# Mutating a nanobody against a HotDog ACOT-type domain-containing protein

The target is a HotDog ACOT-type domain-containing protein: MKKKPCSASRTIQTDLVLPNDTNGHNTLFGGALMSRIDRVAGIAAMKHCRMATVTASMDSVDFLHPITLRDAVTLEAFVTWTGKSSMEVFVSVTAENTFTGEKRAAATSFLTFVALDEKGNPTAVPSVYPETEEEEFLFSSGEERAQNRKMRRSHSREFASKFGAKK

The starting nanobody, numbered sequentially rather than by an antibody scheme: QVQLVESGGGLVQAGGSLRLSCAASGFTFGERAMYWYRQAPGKEREWVAAISKDSIFIEYADSVKGRFTISRDNAKNTVYLQMNSLKPEDTAVYYCYVFKGERYWGQGTQVTVSA

In silico complex, binder last:
Amino acid sequence: MKKKPCSASRTIQTDLVLPNDTNGHNTLFGGALMSRIDRVAGIAAMKHCRMATVTASMDSVDFLHPITLRDAVTLEAFVTWTGKSSMEVFVSVTAENTFTGEKRAAATSFLTFVALDEKGNPTAVPSVYPETEEEEFLFSSGEERAQNRKMRRSHSREFASKFGAKK
Amino acid sequence: QVQLVESGGGLVQAGGSLRLSCAASGFTFGERAMYWYRQAPGKEREWVAAISKDSIFIEYADSVKGRFTISRDNAKNTVYLQMNSLKPEDTAVYYCYVFKGERYWGQGTQVTVSA
């Protein structure tokens, strides 16, 4: 399976913050932002593997600055590291005040997606390789992040087995 | 020409310390992240640590976290790896690395930790 650059998955979306997406302080609901993050990251994962995917985890979301009514919100996502069937996606979120033009970094996030075959089983994905300084920095530590996710997921499966339905 | 020259390797007993240095030339050092990797006999080269150009973002492999410290001196074009509480499993050739459109490696410096 041929390796793919981080740029092959790069996905950019810009949307306006609408009143229905905000709370009583005119800031974007965290859940609405997380939904937008998952959607853009899912597209990046699908562009990388050209297969169906599922979100395995939202590994982190760091909220850096509020996003408010009148902001245009730009999300940029790309695959930063791959396991056998899994893809790590980094998302950066930029908010721009549409009246003043002022921009600020609003959030960052890492997510993990798993590619599925036609039967719904995990299937192999292409490896990723970096081409830019940012991509190299993120890629270089990717295996360490993946090992930490593996340990966290094993713990979570134990909790689910104890408190939920048998899986 | 990008050049990376590691130094400071040697033989040390378990629990000991070493400080590695990497002198860099042939590129604008202060504008690049710098990295340490290592390669043990019979194993693939593995990432150890990374430091951003301004030293604000620093990352370590879990196996060295709390024992190793990466630092840099942009005035001297040098990146360092302070290695404390060394273990036999830290035995490897240590490489300095930079990405500048392509991947550039130093020649490596041998670190051997005896029981």

All structures and effects described here come from computation, not from experiment.

(1) With p.Ala33Asn in the binder's CDR1 loop, the modelled complex seems far more tightly bound. Both alanine and asparagine hydrogen-bond through their backbone to the target's Glu133 and rest against its Phe137. The larger, polar side chain may suit this spot beside a glutamate, but the unchanged contacts do not explain so large a gain. The mutation is carried forward.

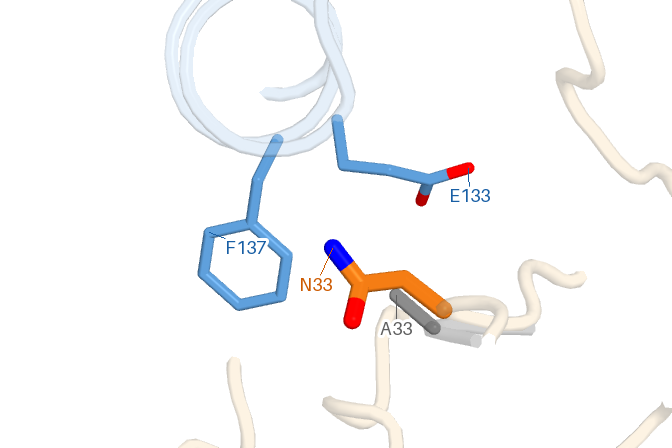
The p.Ala33Asn site, with the old side chain in gray, the new one in orange, and target residues Glu133 and Phe137 in blue. Only one of the repeated predictions is pictured each time, with dashes for its possible hydrogen bonds; some don't hold up in repeat predictions, and the text doesn't count them.

(2) In CDR2, p.Ile56Leu yields a binder predicted to grip the target about as firmly as the best design so far. Neither residue makes lasting contact with the target, which is probably why moving a branch along the side chain matters little. Ile56 stays.

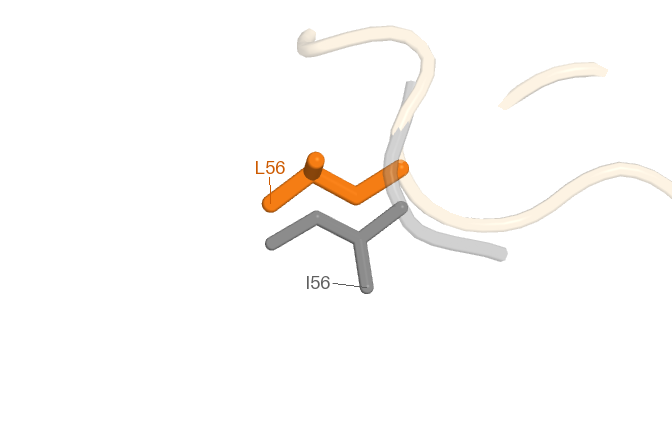
The p.Ile56Leu site, with no target residue near enough to draw.

(3) Here p.Asn33His keeps predicted binding roughly steady. Histidine preserves the backbone hydrogen bond to target Glu133 and the contact with Phe137, and both it and the binder's Arg32 now lean against Glu133. The extra contact brings no clear benefit, suggesting that either polar side chain serves at this position. Asn33 stays.

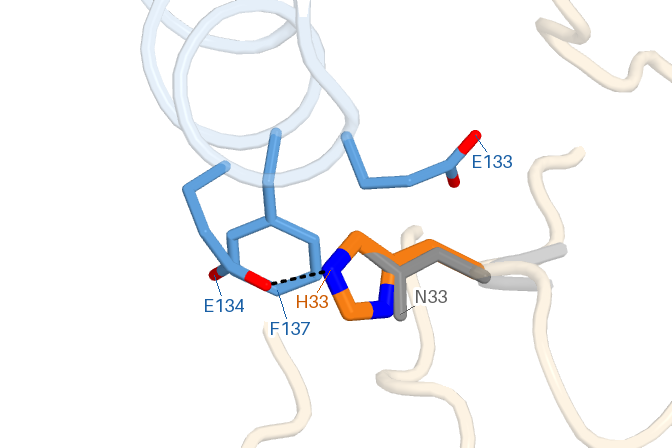
Close-up of p.Asn33His with target Glu133, Glu134 and Phe137.

(4) With p.Tyr97Ile in CDR3, the modelled complex seems more loosely bound. Tyrosine lies against target Glu136 and hydrogen-bonds to it, whereas the shorter, nonpolar isoleucine has no stable contact. Elsewhere, binder Phe99 reaches target Pro130, and binder Arg103 gains a salt bridge to Glu136 and contact with Phe139. These additions apparently cannot make up for the loss, and Tyr97 is retained.

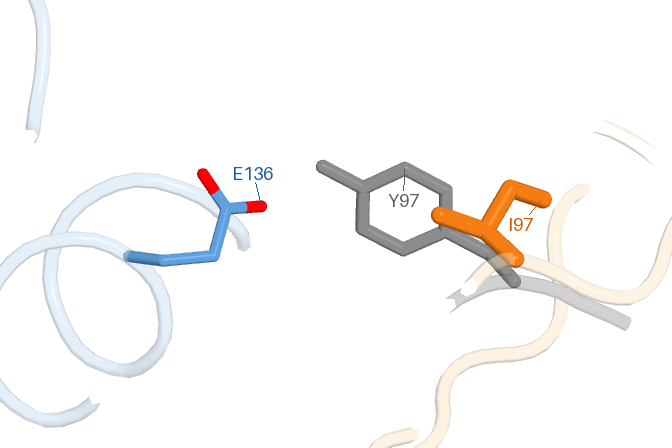
Close-up of p.Tyr97Ile with target Glu136.

(5) In CDR2, p.Phe57Val yields a binder expected to hold the target about as firmly as the best design so far. Valine sits against target Phe137 as phenylalanine does, so this hydrophobic contact does not appear to need an aromatic ring on the binder's side. The mutation is not adopted.

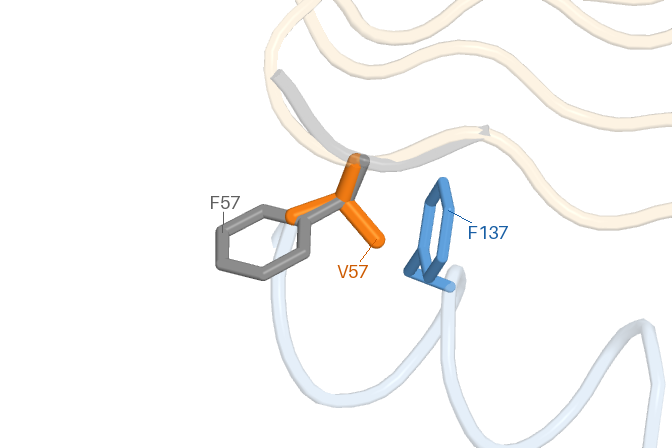
Close-up of p.Phe57Val with target Phe137.

(6) Here p.Tyr97His leaves computed binding about level. Histidine loses tyrosine's close packing with target Glu136 but keeps a hydrogen bond to it. As in the isoleucine variant, binder Phe99 meets target Pro130 and binder Arg103 forms a salt bridge with Glu136. Since the two variants share those gains, the hydrogen bond is a plausible reason that histidine fares better. Tyr97 remains.

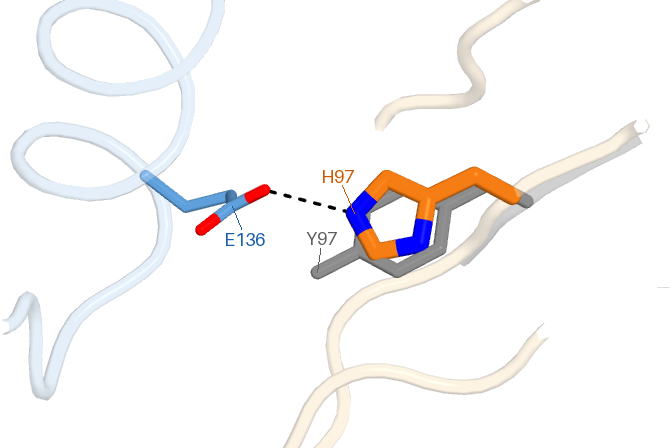
Close-up of p.Tyr97His with target Glu136.

(7) With p.Glu31Asn in CDR1, the modelled complex seems about as tightly bound as before. Removing a negative charge near target Glu133 could in principle ease repulsion, but both residues only graze it and are probably too peripheral to matter. Glu31 stays.

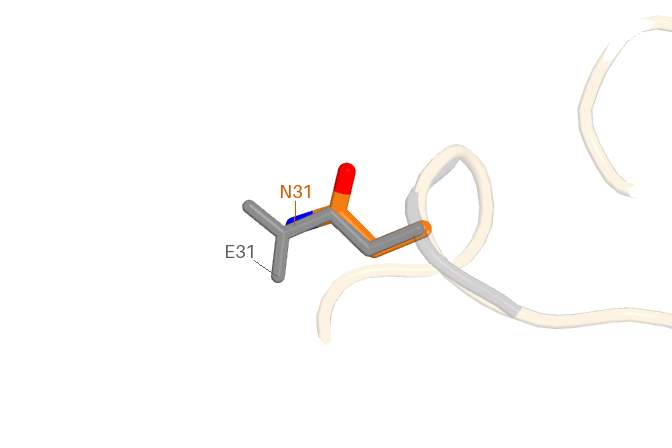
The p.Glu31Asn site, with no target residue close enough to be shown.

(8) In CDR2, p.Ala50Arg yields a binder predicted to grip far less firmly than the best design so far. Alanine's methyl group fits against target Phe137, while the arginine variant cannot be placed reliably on the target. A likely reading is that this spot has no room for a long, charged side chain. Ala50 is kept.

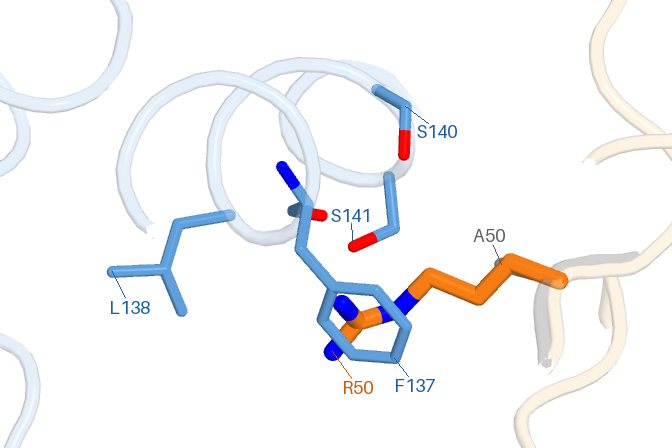
The p.Ala50Arg variant laid onto the earlier design's pose, with target Phe137, Leu138, Ser140 and Ser141.

(9) Here p.Tyr35Arg, in CDR1, sharply lowers predicted binding. Tyrosine spreads across Glu136, Phe137 and Ser140 on a target helix and hydrogen-bonds to the backbone of Phe137. Arginine might look like a good partner for the acidic Glu136, yet no convincing bound arrangement emerges. Its flexible chain presumably cannot replace the flat ring and its hydroxyl, so Tyr35 stays.

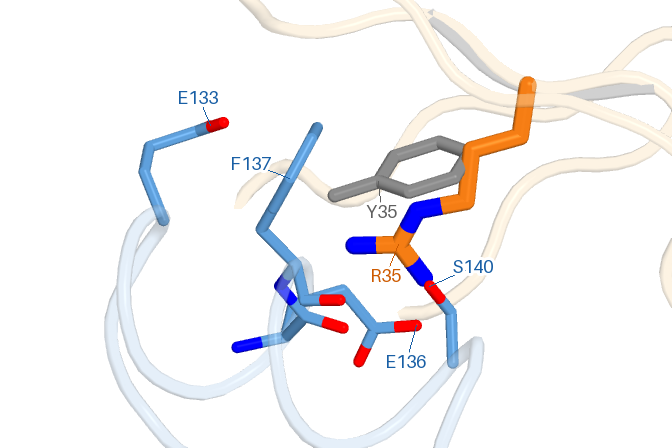
The p.Tyr35Arg variant overlaid on the earlier design's pose, with target Glu133, Glu136, Phe137 and Ser140.

(10) With p.Tyr97Leu, the modelled complex seems far more loosely bound. Leucine only brushes target Glu136 and has no side-chain group that could hydrogen-bond to it. The binder also shifts, and its framework residue Asp62 no longer lies against target Glu144. Together with the isoleucine and histidine results, this suggests that position 97 needs a ring able to donate a hydrogen bond. The variant is set aside.

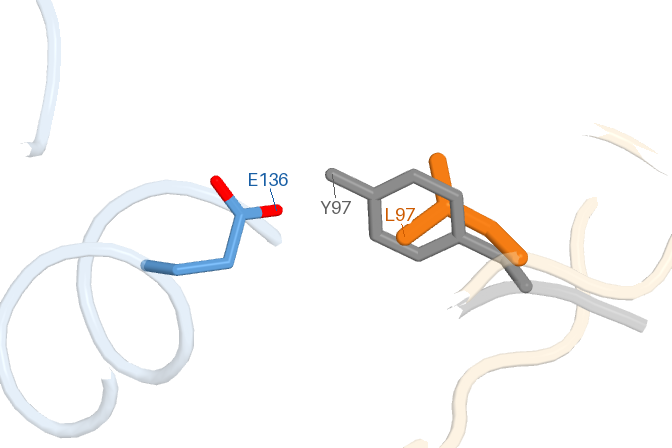
Close-up of p.Tyr97Leu with target Glu136.

(11) In CDR1, p.Arg32Thr yields a binder whose predicted grip roughly matches that of the best design so far. Arginine forms a salt bridge with target Glu133, which threonine hardly reaches. The bridge seems to add little, perhaps because water competes well for charges at a protein surface. Arg32 remains.

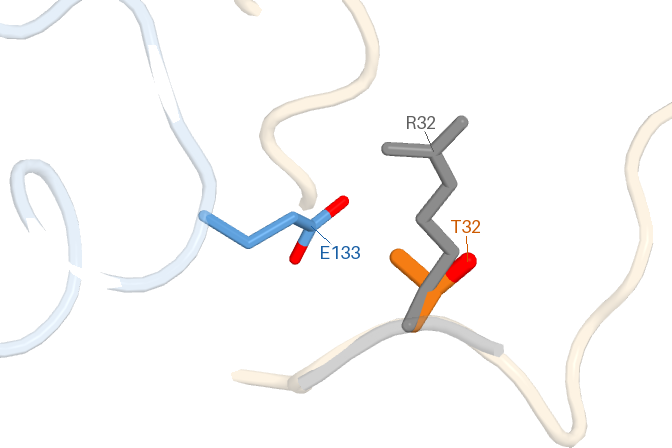
Close-up of p.Arg32Thr with target Glu133.

(12) Here p.Phe57Leu raises predicted binding. Leucine nestles against target Phe137, the same partner that phenylalanine and valine have, so the contacts alone do not explain the improvement. It may be a matter of fit, since leucine reaches farther than valine and is less bulky than phenylalanine. Leu57 joins Asn33 in the best design so far.

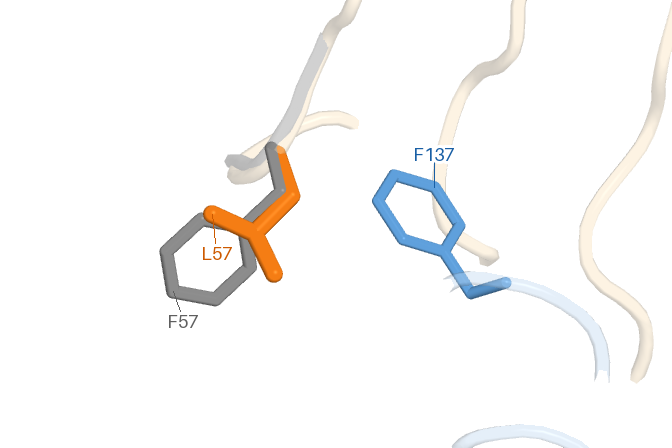
Close-up of p.Phe57Leu with target Phe137.

(13) With p.Phe99His in CDR3, the modelled complex seems much more loosely bound. Both rings lie against target Glu131 and Glu136, leaving no obvious cause among the contacts. One possibility is that the larger, nonpolar phenylalanine better covers the carbon stems of these glutamates. Phe99 is kept.

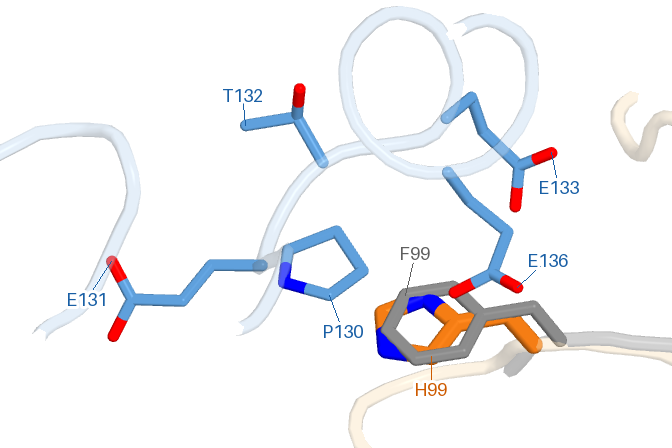
Close-up of p.Phe99His with target Pro130, Glu131, Thr132, Glu133 and Glu136.

(14) The mutation p.Tyr35Gly yields a binder expected to hold on far less firmly than the best design so far. With no side chain, glycine gives up the contacts with target Glu136, Phe137 and Ser140, including the hydrogen bond to the target backbone. Binder Asn33 also loses a hydrogen bond to target Glu133. Binder Phe99 gains contact with target Pro130, and binder Arg103 a salt bridge to Glu136, but these seem poor compensation. Tyr35 stays.

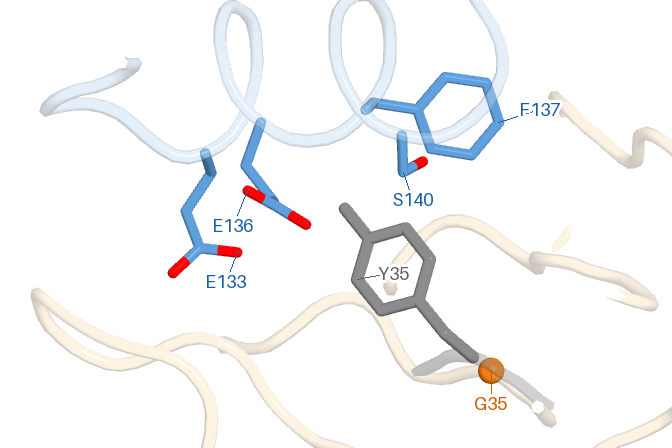
Close-up of p.Tyr35Gly with target Glu133, Glu136, Phe137 and Ser140.

(15) Here p.Phe99Leu lowers computed binding. Leucine still meets target Glu136 but loses Glu131, while binder Arg103 gains a hydrogen bond to the backbone of target Pro130. The penalty is smaller than with histidine, which suggests that nonpolar character matters here and that a broad ring adds to it. Phe99 is retained.

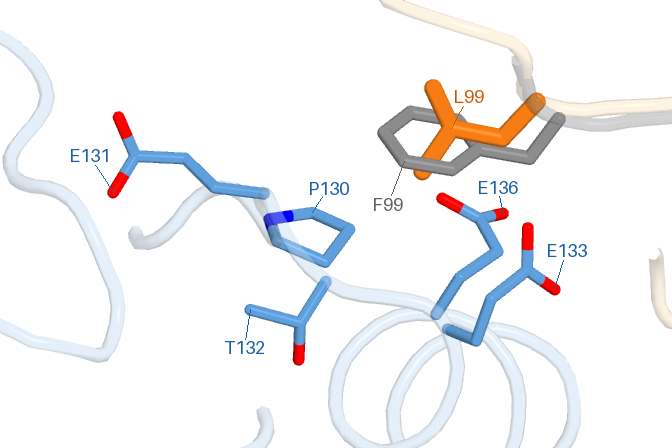
Close-up of p.Phe99Leu with target Pro130, Glu131, Thr132, Glu133 and Glu136.

(16) With p.Arg103Asn in CDR3, the complex is predicted to be far more loosely bound. In the best design so far, arginine only skims target Pro130, Glu136 and Phe139, yet with asparagine no dependable binding position is found. Such light contacts do not account for the drop. Arginine's reach and positive charge may help on this acidic surface, as it pairs with Glu136 in the starting design and several variants. Arg103 stays.

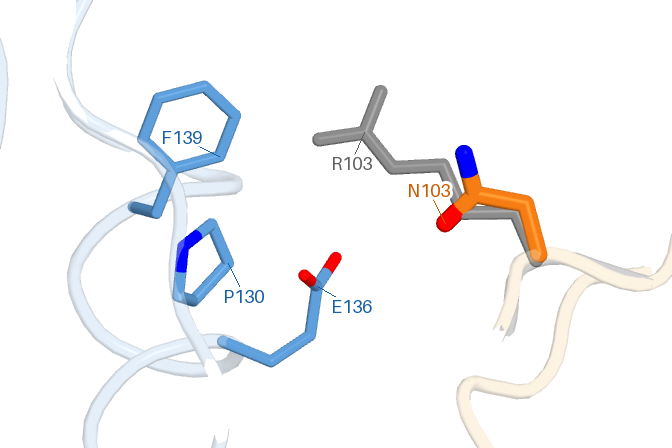
The p.Arg103Asn variant laid onto the earlier design's pose, with target Pro130, Glu136 and Phe139.

The best design overall carries p.Ala33Asn/p.Phe57Leu. Its interface is modelled with confidence, and it is predicted to bind far more tightly than the starting nanobody.

Its sequence is: QVQLVESGGGLVQAGGSLRLSCAASGFTFGERNMYWYRQAPGKEREWVAAISKDSILIEYADSVKGRFTISRDNAKNTVYLQMNSLKPEDTAVYYCYVFKGERYWGQGTQVTVSA

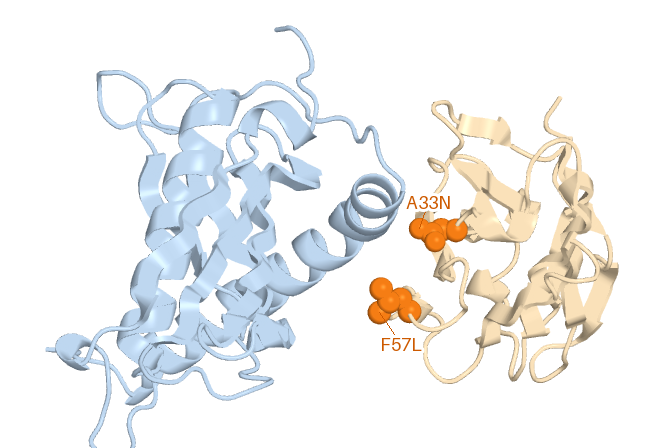
The whole final complex, with the target in pale blue, the binder in pale orange, and the side chains changed by p.Ala33Asn/p.Phe57Leu as orange spheres.

The predictions favor a binder that surrounds the target's Phe137 and offers hydrogen bonds to the nearby Glu133 and Glu136. Around Phe137, that means the binder's Tyr35, a small residue such as alanine at position 50, and leucine in preference to phenylalanine or valine at 57. Position 33 does better with asparagine or histidine than with alanine, and in the final model Asn33 hydrogen-bonds to both the backbone and the side chain of target Glu133.

Facing target Glu136, the predictions favor a hydrogen-bonding ring (tyrosine or histidine) at binder position 97, phenylalanine at 99 and arginine at 103. The binder's Trp47 and Asp62 extend the interface toward target Glu144, and its Glu59 touches Phe137, but no variant tests these residues. Binder positions 31, 32 and 56 tolerate the substitutions tried.

The changes to avoid, by these predictions, are arginine at 35 or 50, glycine at 35, aliphatic side chains at 97, histidine or leucine at 99, and asparagine at 103. Although the site is acidic, added positive charge appears to be no substitute for a good fit around the target's Phe137.